# Side-chain changes in a minibinder modelled against a DUF503 domain-containing protein

Target, a DUF503 domain-containing protein from Actinomycetota: MLAALVTVELHVPGASSLKERRGPVRSLVRRLRNDLDVSVAELGDQDLWQRATLGVAIAASSEVGARKVAQSVEKICAGDPRVEVIGFSVEIVQTES

Starting binder, 84 residues: MSEELREVLEAIKRLVRKGLGSSSRGPRALYIMAAAYMLAKVLEGPGREEMEEILDEMAENPELARRYGRRILEVVREVEEEDR

In silico complex, binder last:
Amino acid sequence: MLAALVTVELHVPGASSLKERRGPVRSLVRRLRNDLDVSVAELGDQDLWQRATLGVAIAASSEVGARKVAQSVEKICAGDPRVEVIGFSVEIVQTES
Amino acid sequence: MSEELREVLEAIKRLVRKGLGSSSRGPRALYIMAAAYMLAKVLEGPGREEMEEILDEMAENPELARRYGRRILEVVREVEEEDR
């Protein structure tokens, strides 16, 4: 078993406040949790009201499996019309040094 | 203890150390989330339930990641001692 750490940076173009950003972002977080076997949180280190950063933790039996789930994360986010993916990164945590 | 479990526990410790060493709140929380999630996948009973609660709490309170990271290390140590 290994972990993949996914960071998704989002732009929420319709938001005019941090409060208005919250609805679309929370909906996306719920969808990711419901559709995938992952842990998801909004990381909260963005000061810009139209920007959000999601952290996704994946536990998988193989690197191929982990990367497949990470691709699904990107696809779900990119398919949501209320947000725009502006950054996406994956880090694989090896079980051996 | 099994070789697979040992490898997972070492990966968990590496994740927590990376998180605790991070100067940024976001990366710190992400590393600690991953550690808790991996540990939840290998534990059963009360230990698994505790990791799941930590994940739920971190989703709402990512700023508490350092506290949770230290707790994760304590749980890993307990697992290593019990499996000898």
């Amino acid at each position: 078993m290994l972990a993949a750490l996914v960071t998704v940076e989002l732009h929420v173009p319709g938001a005019s406040s941090l409060k208005e950003r919250r609805g679309p972002v929370r909906s996306l977080v719920r969808r990711l949790r419901n559709d995938l076997d992952v842990s998801v949180a909004e990381l909260g280190d963005q000061d810009l009201w139209q920007r959000a950063t999601l952290g996704v933790a994946i536990a998988a039996s193989s690197e191929v499996g982990a990367r497949k789930v990470a691709q699904s994360v990107e696809k779900i986010c990119a398919g949501d019309p209320r947000v725009e993916v502006i950054g996406f990164s994956v880090e694989i945590v090896q079980t051996e040094s | 203890m099994s070789e697979e479990l040992r490898e997972v526990l070492e990966a968990i410790k590496r994740l927590v150390r990376k998180g605790l060493g991070s100067s940024s709140r976001g990366p710190r929380a992400l590393y600690i989330m991953a550690a808790a999630y991996m540990l939840a996948k290998v534990l059963e009973g009360p230990g698994r339930e505790e990791m799941e609660e930590i994940l739920d709490e971190m989703a709402e309170n990512p700023e508490l990641a350092r506290r949770y990271g230290r707790r994760i290390l304590e749980v890993v140590r307990e697992v290593e001692e019990e499996d000898r």

The site is a face of the target's β-strands, including Leu5, Ser39 to Glu42, Gly55 to Ala59, Glu91 and Val93, bordered by loops and the chain ends. The starting binder lays helix 2 across these strands, with helix 1 near the target's termini. All structures and outcomes described here are computed, and none has been measured. Each variant is built on the best design so far and compared with it, and every mutation is in the binder.

## Helix 2 and the strand face

Provided M33W and K41T are present, the binder's hold is predicted to loosen greatly. In the starting design, Met33 rests on target Ser39, Val40 and Ala41, while Lys41 lies against target Met1 and Ala59 and forms a salt bridge with target Asp37. The variant has no reliable docked position. Tryptophan may be too bulky here, and threonine cannot form the salt bridge, but their effects cannot be separated.

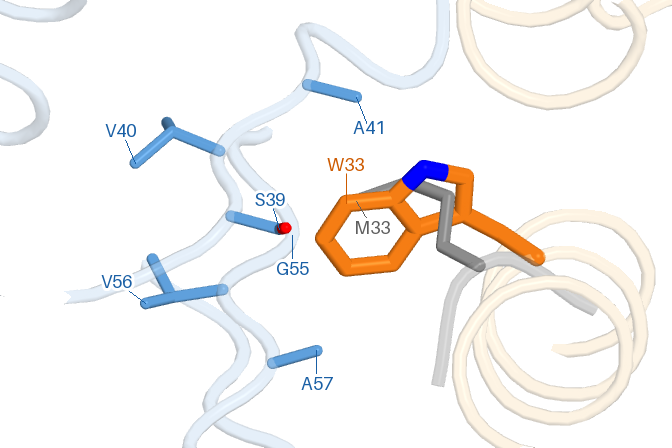
M33W beside target Ser39, Val40 and Ala41, with the old side chain gray, the new one orange and target residues blue. These views use one predicted model apiece and draw its polar contacts as dashes; the text follows the consensus of the predictions, so the two can differ.

As a result of L30M, predicted affinity decreases. Leu30 sits on target Leu5, Gly55 and Val56; methionine trades Val56 for Val6 and Leu43. Elsewhere, binder Arg14 loses its hydrogen bond to the backbone of target Gln94, and binder Lys18 its salt bridge to target Glu91. The longer, flexible side chain may seat the binder differently without adding a polar bond in return.

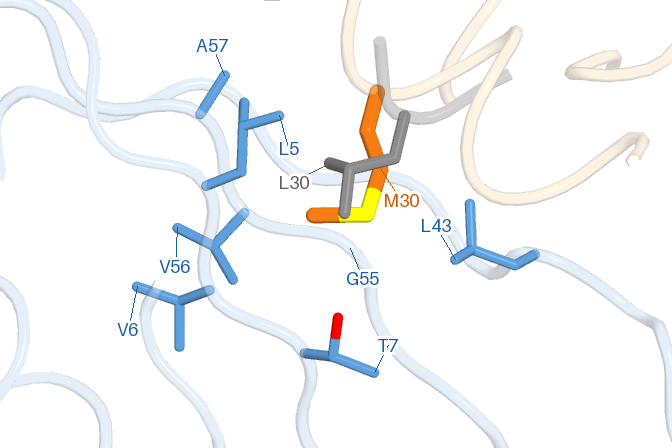
L30M among target Leu5, Val6, Leu43, Gly55 and Val56.

## Helix 1 and the Glu91 edge of the target

For V8R with L15P, the computed verdict is strongly unfavorable. Val8 rests on target Met1, whereas arginine finds no stable partner. Pro15 still touches target Val93, as leucine does, but proline lacks the amide hydrogen a helix needs. It may distort helix 1, consistent with the loss of the neighboring Arg14 hydrogen bond, although the arginine could also contribute.

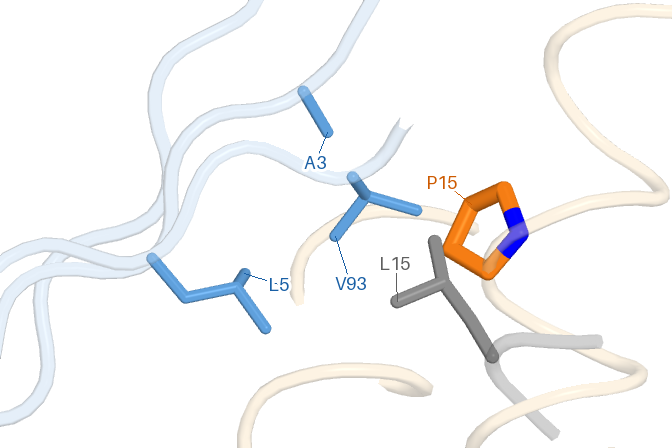
L15P near target Ala3, Leu5 and Val93.

Y31F with E60L yields a binder expected to grip much less firmly. Tyr31 lies on target Leu5 and hydrogen-bonds to target Glu91. Phenylalanine, lacking the hydroxyl, keeps only Leu5, and the polar links from binder Arg14 and Lys18 also disappear. Position 60, in helix 3, only grazes target Arg26 either way. The missing hydroxyl is a plausible cause, though removing an acid near an arginine may matter too.

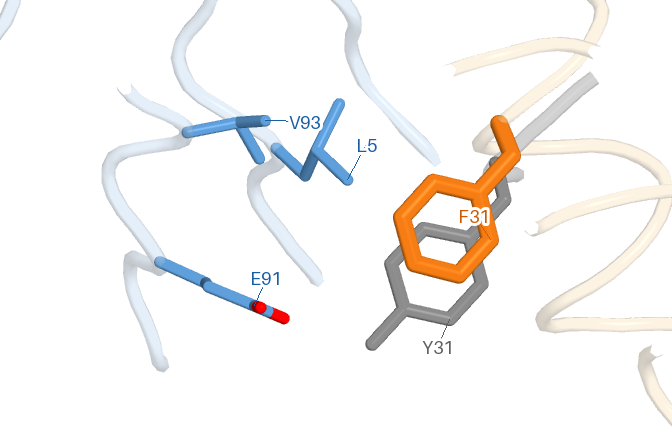
Y31F with target Leu5, Glu91 and Val93.

## The Asp37 and Asp45 loops of the target

Modelled in complex, the variant carrying Y37I and P62R appears to be a weaker binder. Tyr37 hydrogen-bonds to target Asp37 and the Val38 backbone and covers target Ser39, Ile58 and Ala59; isoleucine keeps much of the packing but no hydrogen bond. Arg62, in a binder loop, replaces a glancing contact with a salt bridge to target Asp45 and bonds to the backbone of target Glu42 and Gly44. These peripheral gains apparently fail to offset the losses.

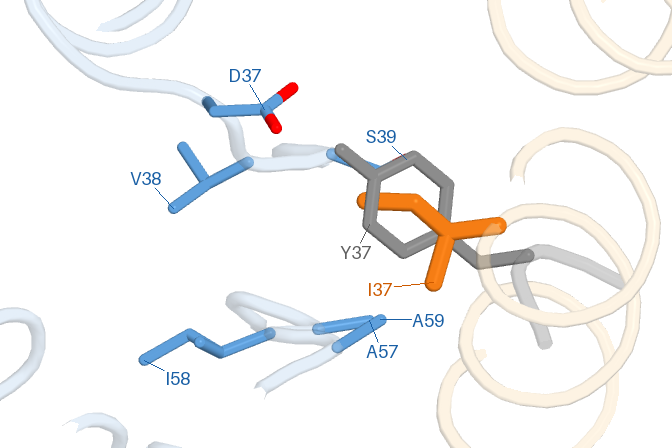
Y37I beside target Asp37, Val38, Ser39 and Ala59.

With E7T and R25H present, the predicted hold stays about the same. Thr7 settles against target Thr95, which glutamate only brushes. At the start of helix 2, position 25 exchanges a marginal contact with target Asp45 for one with Gly44. Both positions seem too peripheral to matter much.

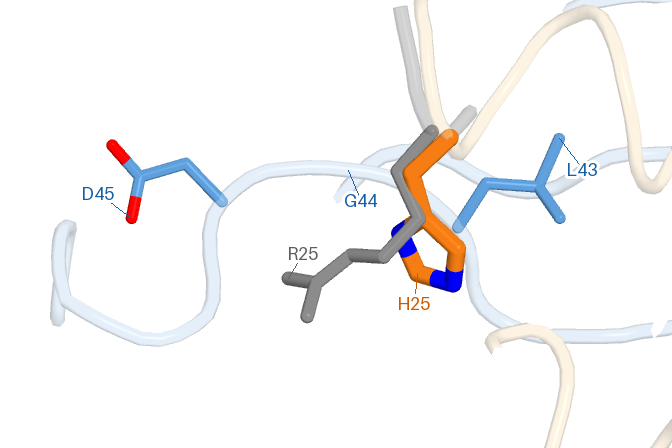
R25H near target Leu43, Gly44 and Asp45.

## The central strands and the target's C-terminal segment

As a result of R14Q and L30H, predicted affinity increases, and this variant becomes the best design so far. Gln14 gives up arginine's bond to the target Gln94 backbone and rests on target Val93. His30 touches target Leu5, Val6, Leu43 and Gly55, as methionine does, but also hydrogen-bonds to the backbone of target Val56. A ring that both packs and bonds may suit this accessible backbone, although neither mutation is tested alone.

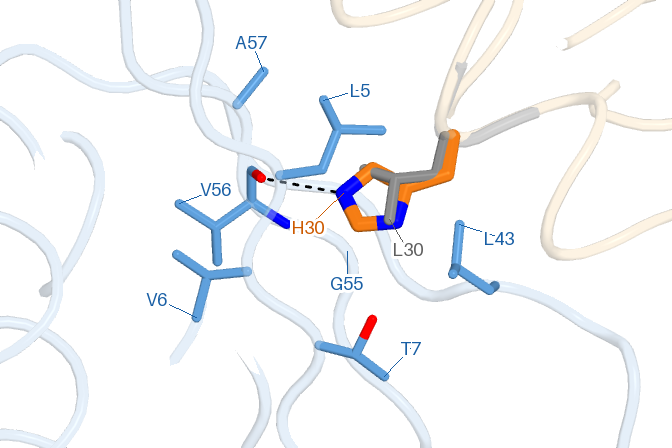
L30H among target Leu5, Val6, Leu43, Gly55 and Val56.

For K18D, the computed verdict is strongly unfavorable. Lys18 now only skims target Glu91, aspartate makes no lasting contact, and binder Gln14 leaves target Val93. Losing so faint a contact explains little; repulsion between the new carboxylate and Glu91 is a likelier cause.

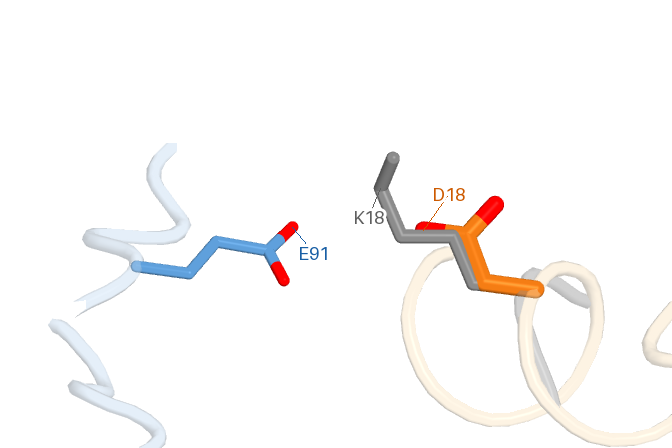
K18D and target Glu91.

E7Q yields a binder predicted to grip about as firmly. Glutamate barely reaches target Thr95, and glutamine merely brushes Thr95 and Ser97, so the charge here appears dispensable.

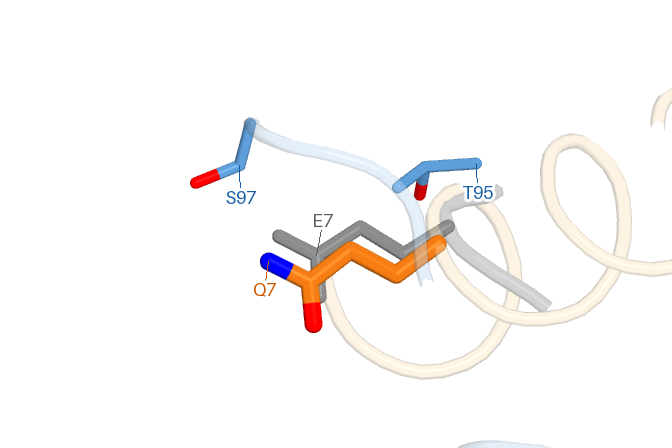
E7Q near target Thr95 and Ser97.

The modelled variant with L15Y and A34T appears to be a far weaker binder and has no dependable bound arrangement. Leu15 normally fits against target Ala3 and Val93, and Ala34 against target Leu5. Both replacements add bulk and a hydroxyl at close hydrophobic contacts, and either could prevent the helices from seating.

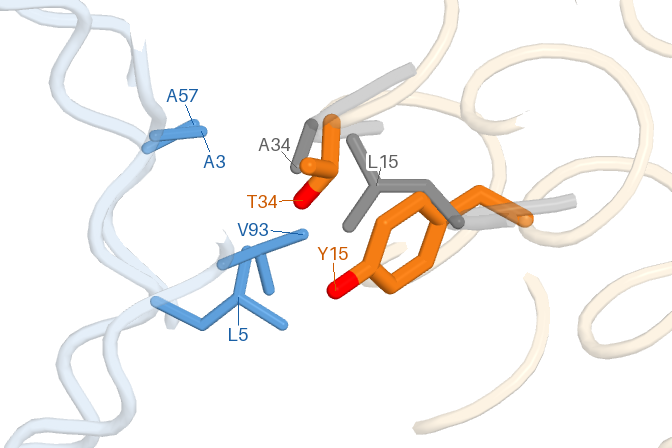
L15Y and A34T facing target Ala3, Leu5, Ala57 and Val93.

## Helix 2 and the rim of the site

Provided Y37H is present, the hold is predicted to tighten, and the mutation is carried forward with R14Q and L30H. Histidine retains tyrosine's packing on target Val38, Ser39 and Ala57 to Ala59, but hydrogen-bonds to target Ser39 instead of Asp37 and Val38. Binder Met33 also gains contact with target Ser39 and Val40. The smaller ring may let helix 2 settle better while still offering the polar group that isoleucine lacks.

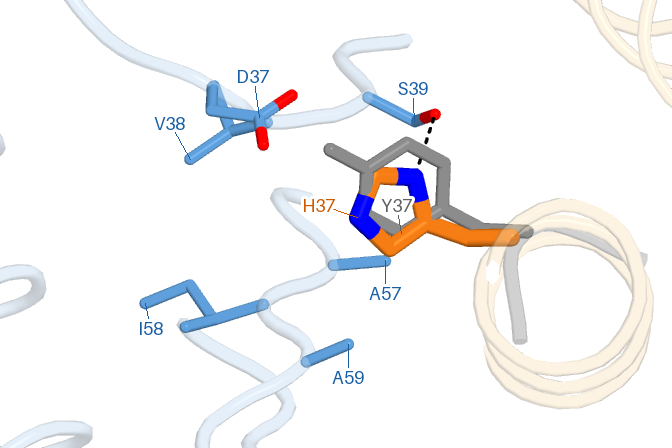
Y37H beside target Val38, Ser39, Ala57, Ile58 and Ala59.

With E7A, computed affinity is essentially unchanged, and the mutation is not kept. A faint contact with target Thr95 becomes a hydrogen bond involving the backbone, again suggesting that this side chain contributes little.

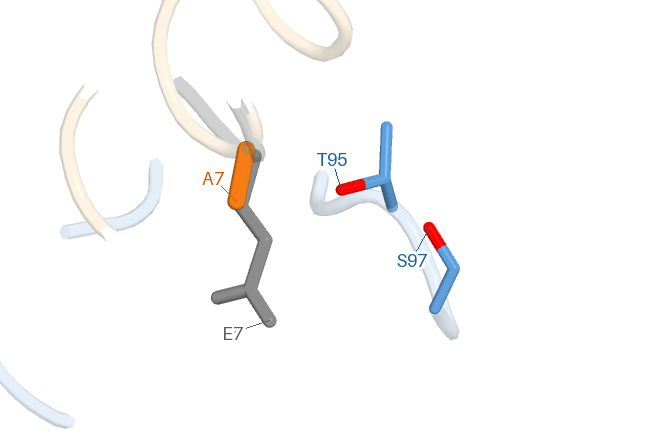
E7A near target Thr95 and Ser97.

For G26A, the predicted verdict is neutral. Glycine grazes target Leu43, and the added methyl extends this only slightly, to target Gly44. New contacts elsewhere, from binder Ala11 to target Thr95 and binder Met33 to target Ala57, bring no evident benefit.

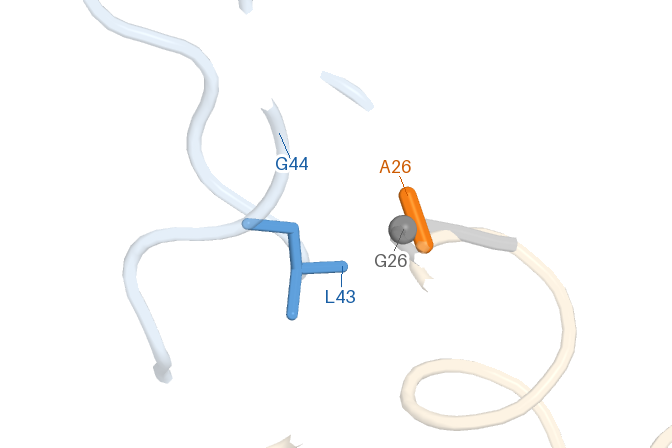
G26A next to target Leu43 and Gly44.

## The target's termini and the strand face

L15I with M38P yields a binder expected to grip far less firmly. Position 15 moves from target Val93 to Thr95. Met38 spans target Met1, Leu2 and Ala3, whereas proline reaches only target Met1 and Ala59. Binder Met33 and Lys41 also lose packing, although binder Gln14 finds target Glu96. Proline may deform helix 2, but the isoleucine cannot be excluded as a cause.

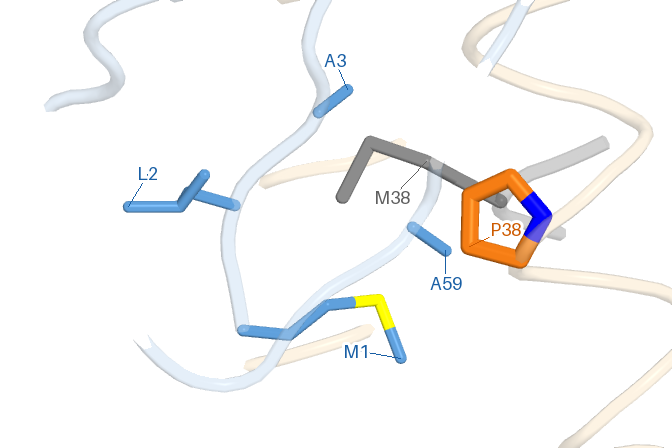
M38P with target Met1, Leu2, Ala3 and Ala59.

In the model, the variant with H30L and M33L seems no different in binding strength, and it is not kept. Leu30 forfeits histidine's hydrogen bonds to the backbone of target Val6 and Val56. Leu33 keeps target Ser39 to Ala41 and exchanges Gly55 and Val56 for Ala57. In helix 3, binder Asp56 gains a salt bridge with target Arg33, and binder Ala59 a backbone bond with target Glu42. Gains and losses may cancel.

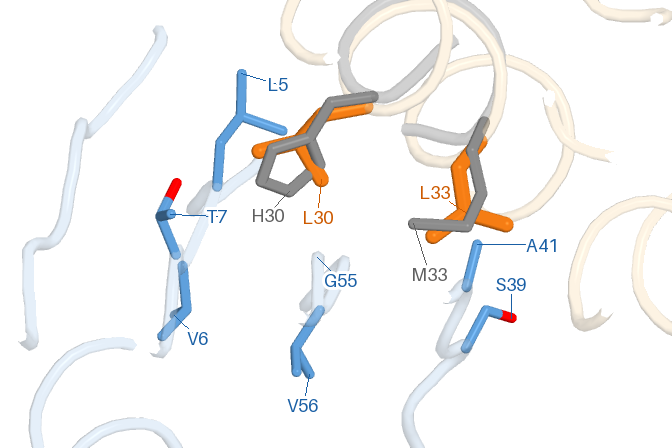
H30L and M33L facing target Leu5, Val6, Ser39, Ala41, Gly55 and Val56.

With K18R present, the hold is predicted to stay much the same. Arginine turns lysine's faint contact with target Glu91 into a salt bridge and also lies on target Val93. Given the aspartate result, the sign of the charge may matter more than the bridge itself.

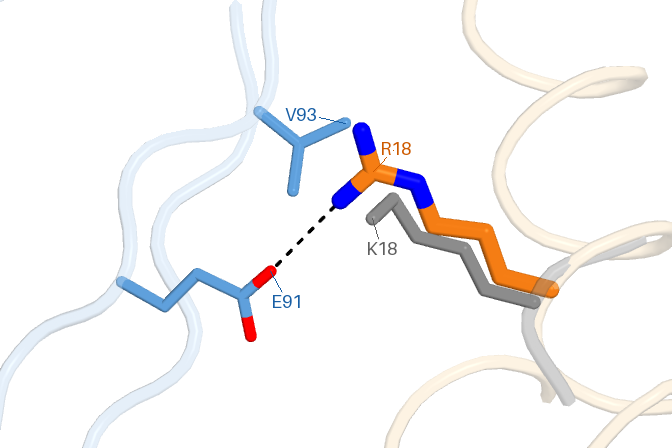
K18R beside target Glu91 and Val93.

As a result of V8D and M33L, predicted affinity increases, and both are carried forward. Asp8 keeps valine's contact with target Met1 and adds a hydrogen bond to its backbone. Leu33 again shifts toward target Ala57, and the helix 3 links to target Arg33 and Glu42 reappear, this time with binder His30 retained. Their recurrence points to Leu33 as their source, but the gain cannot be assigned to either mutation alone.

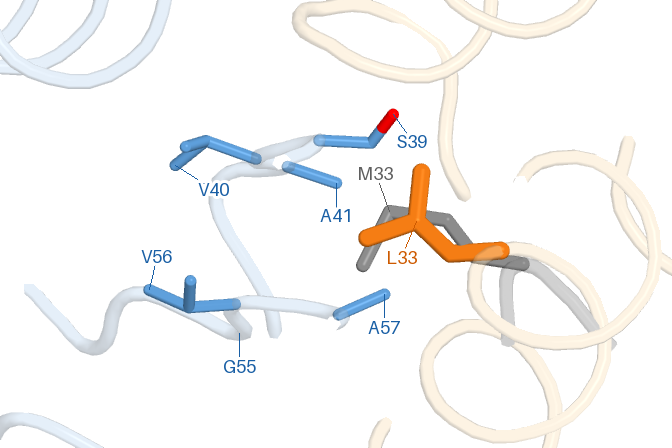
M33L among target Ser39, Val40, Ala41 and Ala57.

For A11L with K41V, the computed verdict is neutral, and neither is kept. Ala11 touches only target Thr95, while leucine also reaches target Leu2, Val93 and Gln94. Val41 stays on target Met1 but loses target Ala59 and the Asp37 salt bridge. The added packing may compensate for the lost charge pair.

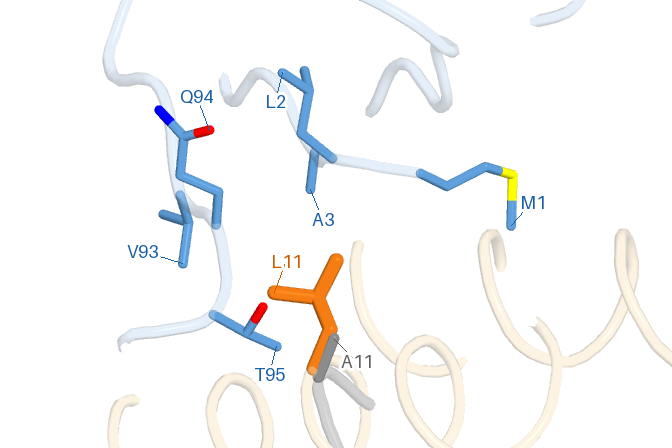
A11L near target Leu2, Val93, Gln94 and Thr95.

## The interface as a whole

The best design overall carries V8D, R14Q, L30H, M33L and Y37H. It is predicted to bind far better than the starting design, with a confidently modelled interface.

Its sequence is: MSEELREDLEAIKQLVRKGLGSSSRGPRAHYILAAAHMLAKVLEGPGREEMEEILDEMAENPELARRYGRRILEVVREVEEEDR

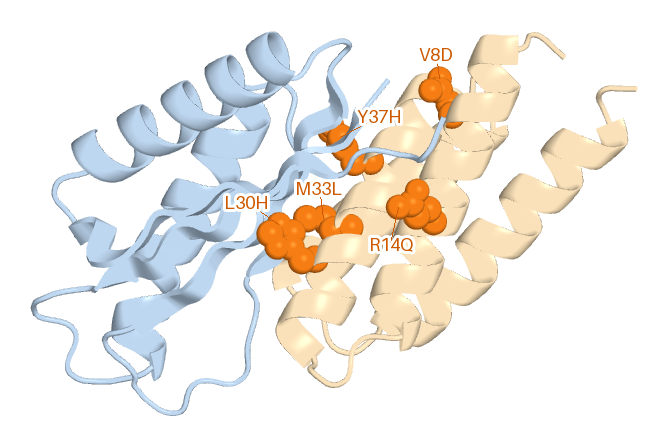
The final complex, with the target pale blue, the binder pale orange and side chains that differ from the start as orange spheres.

The predictions favor a binder whose helix 2 carries the interface, combining close packing with hydrogen bonds to the target's strands. Histidine is favored at binder position 37, toward target Ser39, and probably at 30, toward the target Val6 and Val56 backbone. The preferred design has a moderately sized hydrophobic residue at 33, a small one at 34, methionine at 38 and tyrosine at 31, which bridges target Leu5 and Glu91.

Around this core, the models favor leucine at binder position 15, a positive residue at 18 and a short acid at 8, beside target Met1. Lysine at 41 pairs with target Asp37 but is not indispensable, and the helix 3 acids at 56 and 60 meet target Arg33 and Arg26. Binder positions 7, 25 and 26 tolerate the changes tried.

The clearest thing to avoid is a negative charge at binder position 18, near target Glu91; methionine at 30 is also disfavored. Paired mutations further suggest avoiding prolines in the contacting helices, added bulk at 15, 33 or 34, and the loss of hydrogen-bonding groups at 31 or 37.